A tyrosine just short of the C-terminus marked one edge of the site on the target, a gamma carbonic anhydrase family protein from Alphaproteobacteria. Both helices of the starting 77-residue minibinder lay against it. All structures and outcomes here were computed, and remain plausible predictions that no experiment has checked.

Target sequence: MPLIRSYKDKHPVIDPSAFIAENAMIAGDVVIGPDSNIWYNVAMRGDVNNIIIGARTNIQDGTVIHVSSFGHNTVIGDDVTVGHMALLHACTIGNGGFVGMQACLMDGVVVEPEAMVAAGSLVTPGKVIPSRQLWGGRPARFMRELTEDDIKHMQWSSSHYVRMAKEYK

Starting binder: GGGDEEENARLLAEWSAYALREHAELVAELERDRAARAAAGDDDEEALFKYDMERRIELDFRMDEEFHEFYERNIAR

Predicted complex (target, then binder):
Amino acid sequence: MPLIRSYKDKHPVIDPSAFIAENAMIAGDVVIGPDSNIWYNVAMRGDVNNIIIGARTNIQDGTVIHVSSFGHNTVIGDDVTVGHMALLHACTIGNGGFVGMQACLMDGVVVEPEAMVAAGSLVTPGKVIPSRQLWGGRPARFMRELTEDDIKHMQWSSSHYVRMAKEYK
Amino acid sequence: GGGDEEENARLLAEWSAYALREHAELVAELERDRAARAAAGDDDEEALFKYDMERRIELDFRMDEEFHEFYERNIAR
């Protein structure tokens, strides 16, 4: 059973259609929208600020999500893919965004809708990744515009995870 | 039942370990390539950056595709 617990007077609000893996930890002021799927060993803690996750978003194995007390919550939109072992700290990811495996997004980072962060990248505080751009590296910087085929894969990724999670449940 | 859930969790942990090994192997390969190019005097940093990033987006997308196949084969009925 996943560990779903309160922090003070805030308890996670999780849409009944969402998939939550049995060893995930979700604490405090966390909202998870419909058909979103939270995979194994994911930890998220909405204690000193809140975490919002939209619809049809996948948070893959081992990803850690936290917040900042004096600035930024974490907001993850609809149809987002967050790869294995990512670190999301007080950042915003727009609808259809894609965060590659083992990427680290720091305080105040904004991944605009349909933007992508490549595997293993470090996006330093306050950076904004514009829509339909691919950024990467440590520190992350603009690499190129995403192609229509890239965007199609990113859309496929989120819908594919929704289907798998429904079959898993 | 419950045994299937435990086995599925184990299989998915093995998948995650595989995906992380693939990422670690790519990183090591890219580091070796950069070291070899530096030794040869190849210093076009922008080209190297673009090559590295194309390899990383390719990894991200390949892992998605391979996971779908793994899932269908091992988890789905």

Below, names such as Y168 denote target residues, and numbered positions belong to the binder. Each step was compared with the reference, the best design up to then.

## Step 1: positions 8, 50 and 67

The changes were N to V at position 8, K to I at 50 and F to S at 67. The old residues touched Y168, grazed M143, and lay against Y161 and M164, respectively. Predicted affinity fell sharply, and the binder could not be placed reliably. Losing aromatic cover over Y161 and M164 may have contributed.

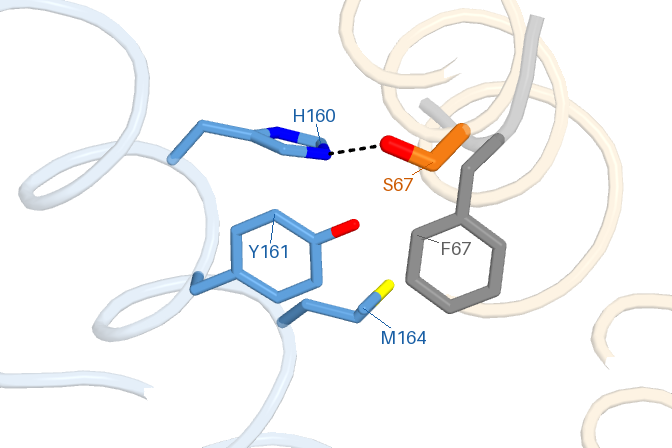
F to S at position 67 near H160, Y161 and M164, with the old side chain gray, the new orange and target residues blue. These views use one predicted model apiece and draw its polar contacts as dashes; the text counts only contacts that most of the models share.

## Step 2: positions 49, 64 and 65

F to N at position 49 removed a ring contacting G136 and R141 through M143. D to N at 64 altered a hydrogen-bond partner of H153 and S157, and E to T at 65 shortened a side chain touching H153 and W156. Computed binding went far down, leaving no dependable complex. The small, polar asparagine probably covered the strands poorly.

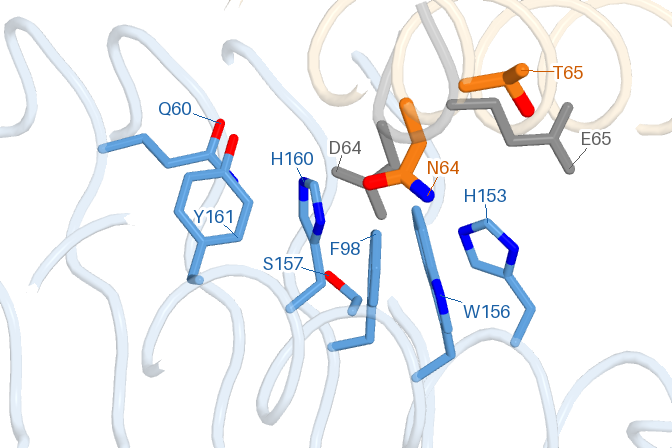
D to N at 64 and E to T at 65 near H153, W156 and S157, overlaid on the reference pose.

## Step 3: positions 12, 57 and 59

This step made L to F at position 12 (against Y40 and Y168), I to L at 57 (against M116 and L134) and L to F at 59 (against M101). Predicted affinity was essentially unchanged, and the reference stayed. The new rings added W39 and A119, respectively, but losses elsewhere, including position 68's contact with W156, may have offset them.

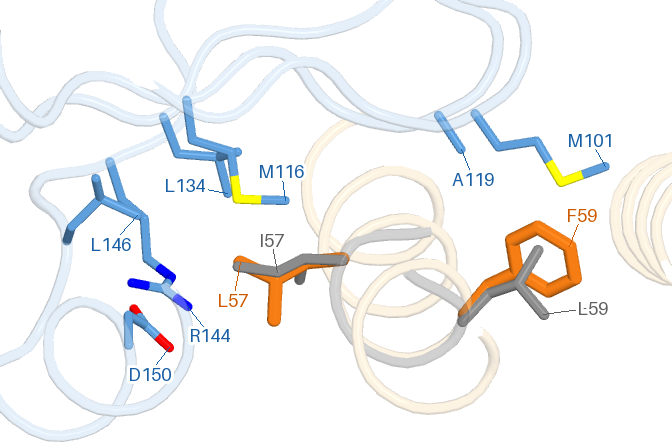
I to L at 57 and L to F at 59 near M101, M116, A119 and L134.

## Step 4: positions 5, 12 and 32

L to F at position 12, beside Y40 and Y168, returned with E to K at 5, which grazed E22 and Y168, and R to A at 32, which had no lasting contact. Predicted affinity rose, and this became the reference. The phenylalanine again reached W39, plausibly filling the aromatic cluster better, while lysine may have suited the acidic E22. No change was tested alone.

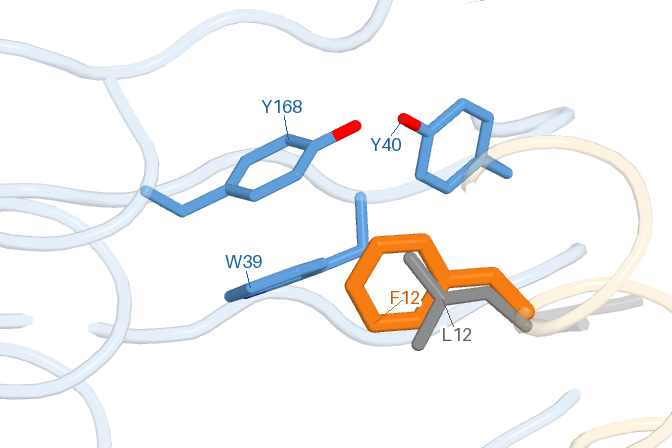
L to F at 12 among W39, Y40 and Y168.

## Step 5: positions 20, 50 and 60

L to V at position 20 (against M85 and Q102) accompanied K to D at 50 (against M143) and D to N at 60. That aspartate nestled among F98, G100, M116 and A119, hydrogen-bonding to the backbone of M101 and A119. Predicted affinity was far lower, and placement uncertain. Backbone NH groups may need a carboxylate, which asparagine imitates poorly.

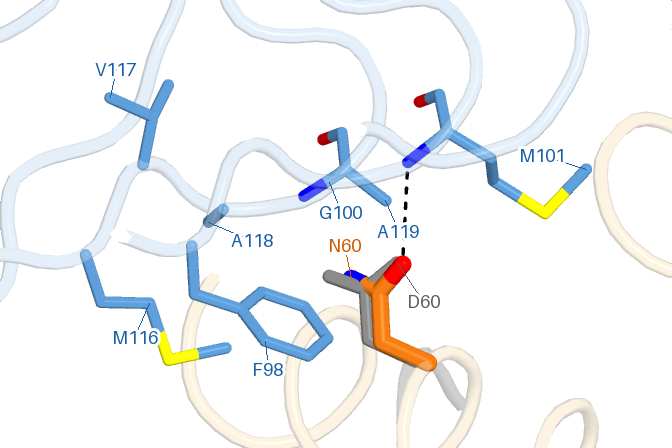
D to N at 60 near G100, M101 and A119.

## Step 6: positions 12, 49 and 61

Three phenylalanines were replaced: F to I at position 12 in the aromatic cluster, F to V at 49 on the strands, and F to Y at 61 among F98, M116, D150, H153 and M154. Computed binding went down steeply, with no reliable pose. The smaller residues probably left gaps, and the added hydroxyl may have lacked room.

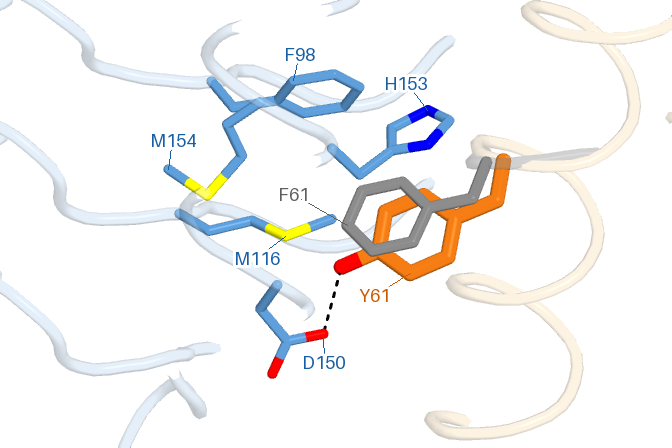
F to Y at 61 among F98, M116, H153 and M154.

## Step 7: positions 16, 60 and 75

S to F at position 16, which hydrogen-bonded to D61 and H84, joined D to S at the backbone-binding position 60 and I to N at 75, beside Y168. Predicted affinity fell heavily, and no convincing complex emerged. Serine presumably could not replace the carboxylate, and phenylalanine may have crowded a polar spot.

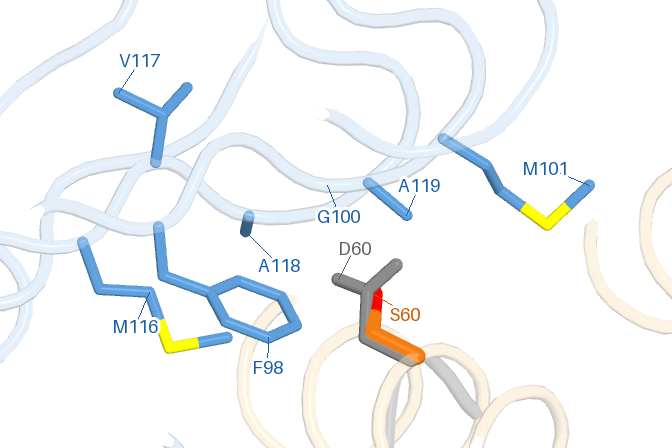
D to S at 60 near M101 and A119.

## Step 8: positions 15, 57 and 68

The changes were W to F at position 15, which grazed H84; I to L at 57, against M116 and L134; and H to F at 68, against W156 and H160. Computed binding went up, and all three entered the reference. Position 15 now rested on H84, 57 kept its partners, and 68 lay on H160 and M164. The tyrosine at 71 traded backbone hydrogen bonds for one to E167. Better ring packing was a plausible cause.

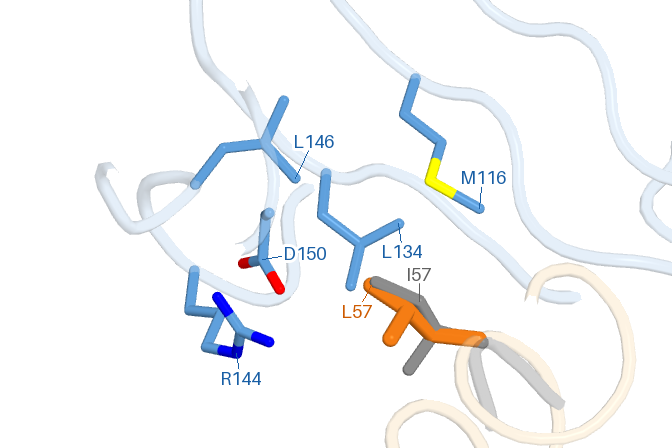
I to L at 57 beside M116 and L134.

## Step 9: positions 50, 68 and 71

K to Q at position 50 (against M143) came with F to D at 68 (against H160 and M164) and Y to N at 71 (against M164, E167 and Y168). Predicted affinity was lower. The new residues hydrogen-bonded to the M143 backbone, H160 and Y168, respectively, and the aspartate paired with R163. These bonds apparently did not repay the loss of two rings.

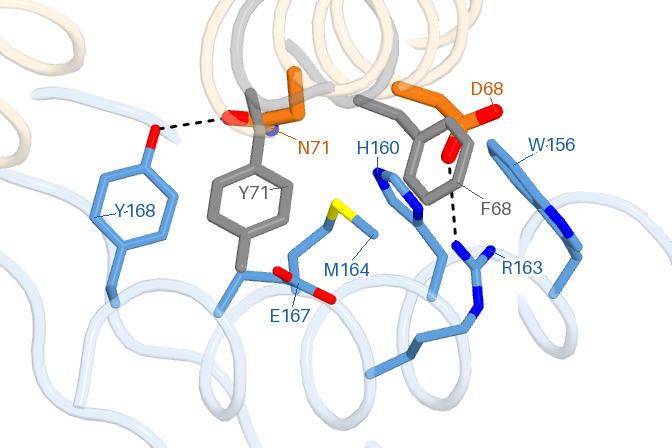
F to D at 68 and Y to N at 71 near H160, R163 and Y168.

## Step 10: positions 9, 46 and 54

A to N at position 9, beside Y40, was combined with E to M at 46 and E to R at 54, glutamates that paired with R141 and R144. Predicted affinity fell a long way. The asparagine hydrogen-bonded to Y40, but both salt bridges vanished, probably the greater cost.

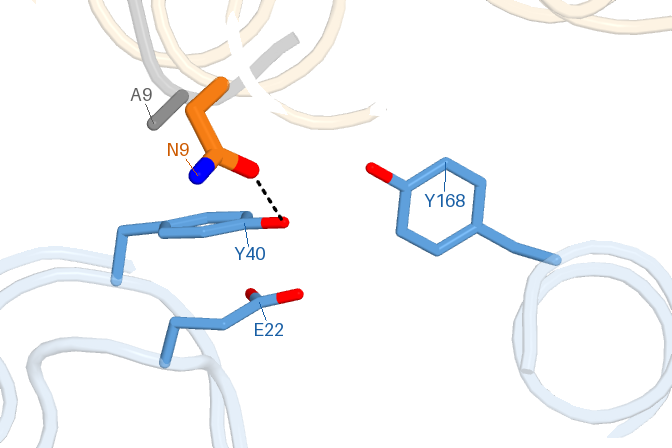
A to N at 9 beside Y40.

## Step 11: positions 8, 49 and 71

This step made N to Q at position 8 (against Y168), F to V at 49 (on the strands) and Y to R at 71 (hydrogen-bonded to E167). Computed binding went down markedly. Glutamine kept its contact and arginine formed a salt bridge with E167, but valine missed G136 and F142, suggesting it was too small.

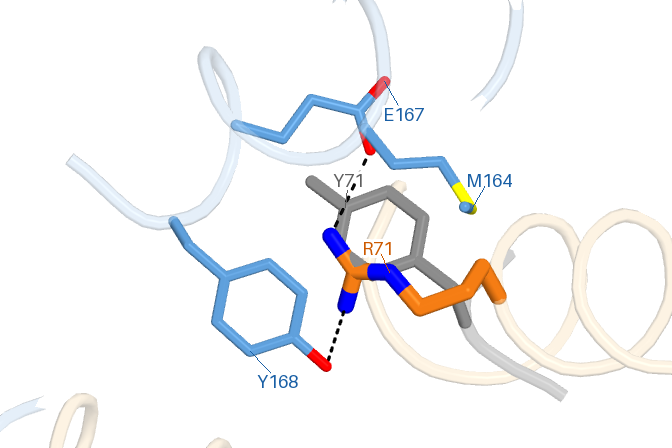
Y to R at 71 near M164, E167 and Y168.

## Step 12: positions 54, 56 and 59

E to D at position 54 shortened a partner of M143 and R144. R to V at 56 replaced a hydrogen-bond donor to the A119 backbone, and L to V at 59 trimmed a residue touching M101. Predicted affinity was much lower. The R144 salt bridge survived, but 54 left M143, 56 lost its hydrogen bond and 59 only brushed M101. Reach seemed to matter.

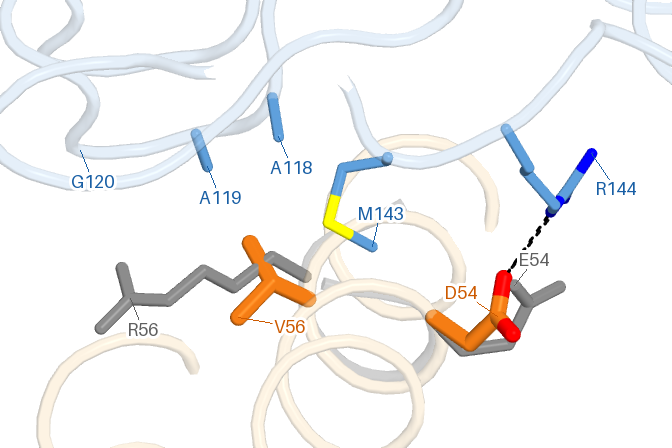
E to D at 54 and R to V at 56 near A119, M143 and R144.

## Step 13: positions 1, 15 and 54

G to Y at position 1, which skimmed E167 and Y168, accompanied F to N at 15, on H84, and E to K at 54, paired with R144. Predicted affinity fell sharply, and the pose became uncertain. Repulsion between lysine and R144 was one possible reason.

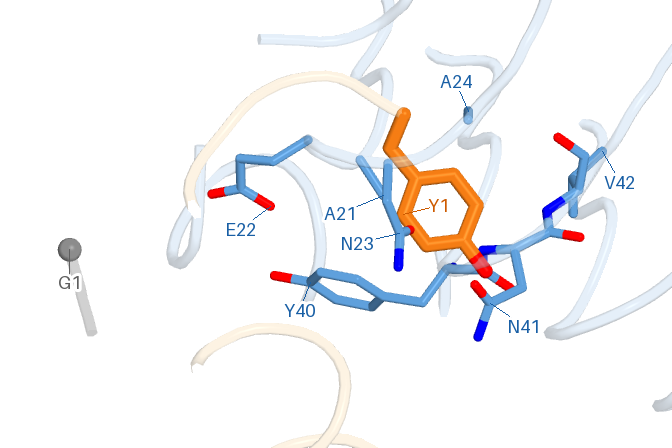
G to Y at 1 near E22 and Y40, overlaid on the reference pose.

## Step 14: positions 49, 60 and 61

The changes were F to W at position 49 on the strands, D to W at 60 by the loop backbone, and F to S at 61 by F98 and M154. Computed binding went far down, without a trustworthy pose. Tryptophan probably could not fit the aspartate's niche, while serine would leave the neighboring pocket empty.

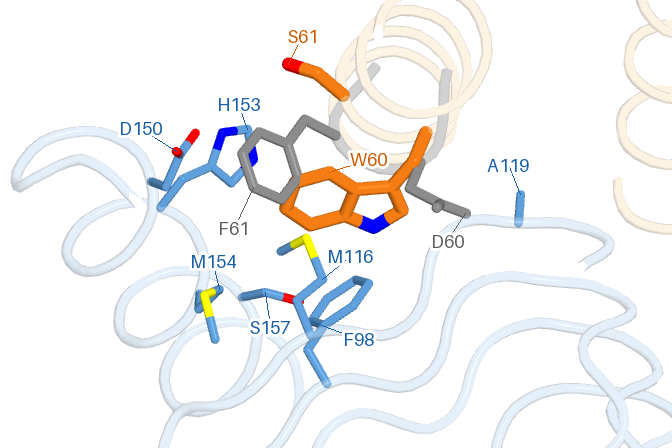
D to W at 60 and F to S at 61 near F98, A119 and M154.

## Step 15: positions 49, 68 and 71

F to K at position 49 (against R141 through M143) joined F to L at 68 (against H160 and M164) and Y to F at 71 (hydrogen-bonded to E167). Predicted affinity was far lower. Leucine added W156 and Y161, but 71 kept only Y168. The lysine lost the strand packing and sat near R141, likely repelling it.

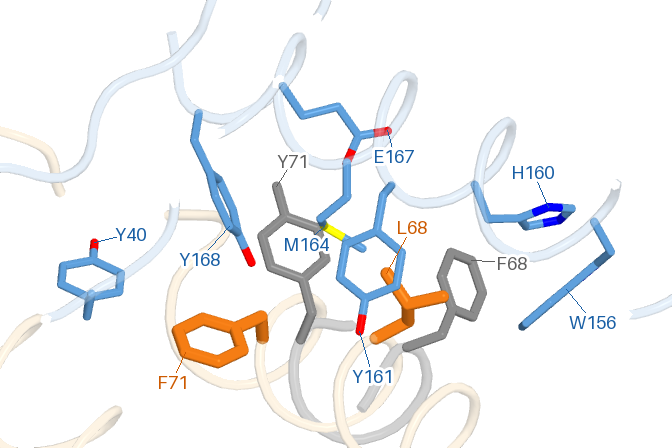
F to L at 68 and Y to F at 71 near H160, M164 and Y168.

## Step 16: positions 1, 23 and 61

G to A at the peripheral position 1 came with H to K at 23, which touched M101, Q102 and A119, and F to K at 61, beside F98 and M116. Computed binding went down steeply, and no pose was dependable. Burying a charge in that largely hydrophobic pocket was probably costly.

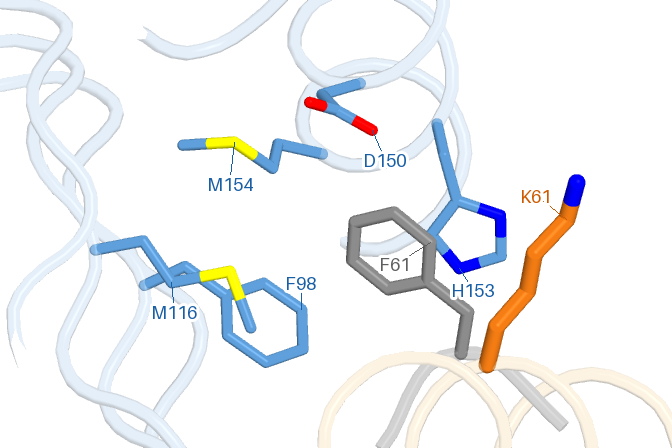
F to K at 61 near F98, M116 and M154, overlaid on the reference pose.

## Step 17: positions 16, 60 and 61

This step combined S to K at position 16 (hydrogen-bonded to D61 and H84), D to G at 60 (bonded to the loop backbone) and F to Y at 61 (by F98 and M154). Predicted affinity fell greatly, again without reliable placement. Glycine removed the carboxylate and may have loosened the helix.

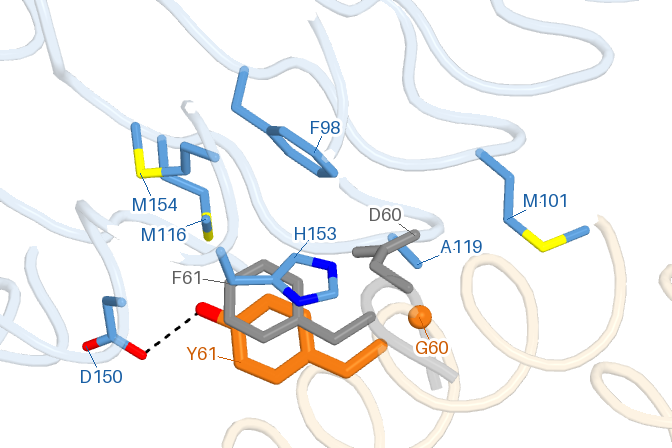
D to G at 60 and F to Y at 61 near F98, M101 and A119.

## What the predictions favor

The best design was that of step 8, which also carried the step 4 changes. Its predicted affinity was far higher than at the start, and its interface was confidently modelled.

Final binder: GGGDKEENARLFAEFSAYALREHAELVAELEADRAARAAAGDDDEEALFKYDMERRLELDFRMDEEFFEFYERNIAR

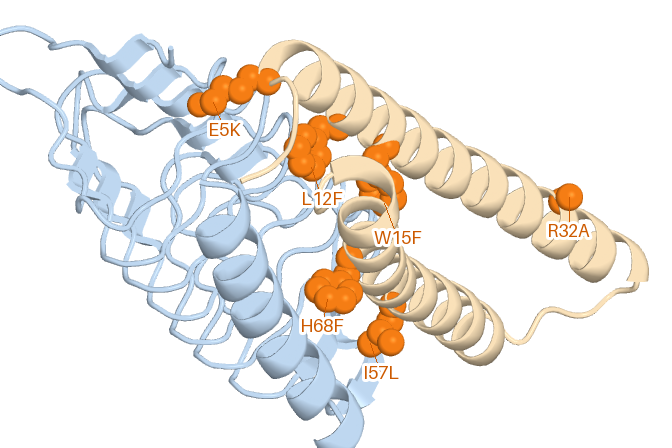
The final complex, target pale blue and binder pale orange, with changed side chains as orange spheres.

Because changes came in groups, each position's role remained an inference. The predictions favored a core of aspartate at position 60, bonded to the M101 and A119 backbone, and phenylalanines at 61, by F98 and M154, and at 49, across the strands. Every variant altering one of these had much lower predicted affinity.

Around this core, they favored rings at 12 for W39, Y40 and Y168, at 15 for H84, and at 67, 68 and 71 along the C-terminal helix. Glutamates at 46 and 54 suited R141 and R144, serine at 16 suited D61 and H84, and arginine at 56 reached the A119 backbone. They argued against positive charge at 49 or 54, shorter side chains around 54 to 59, and trading aromatic packing for polar contacts.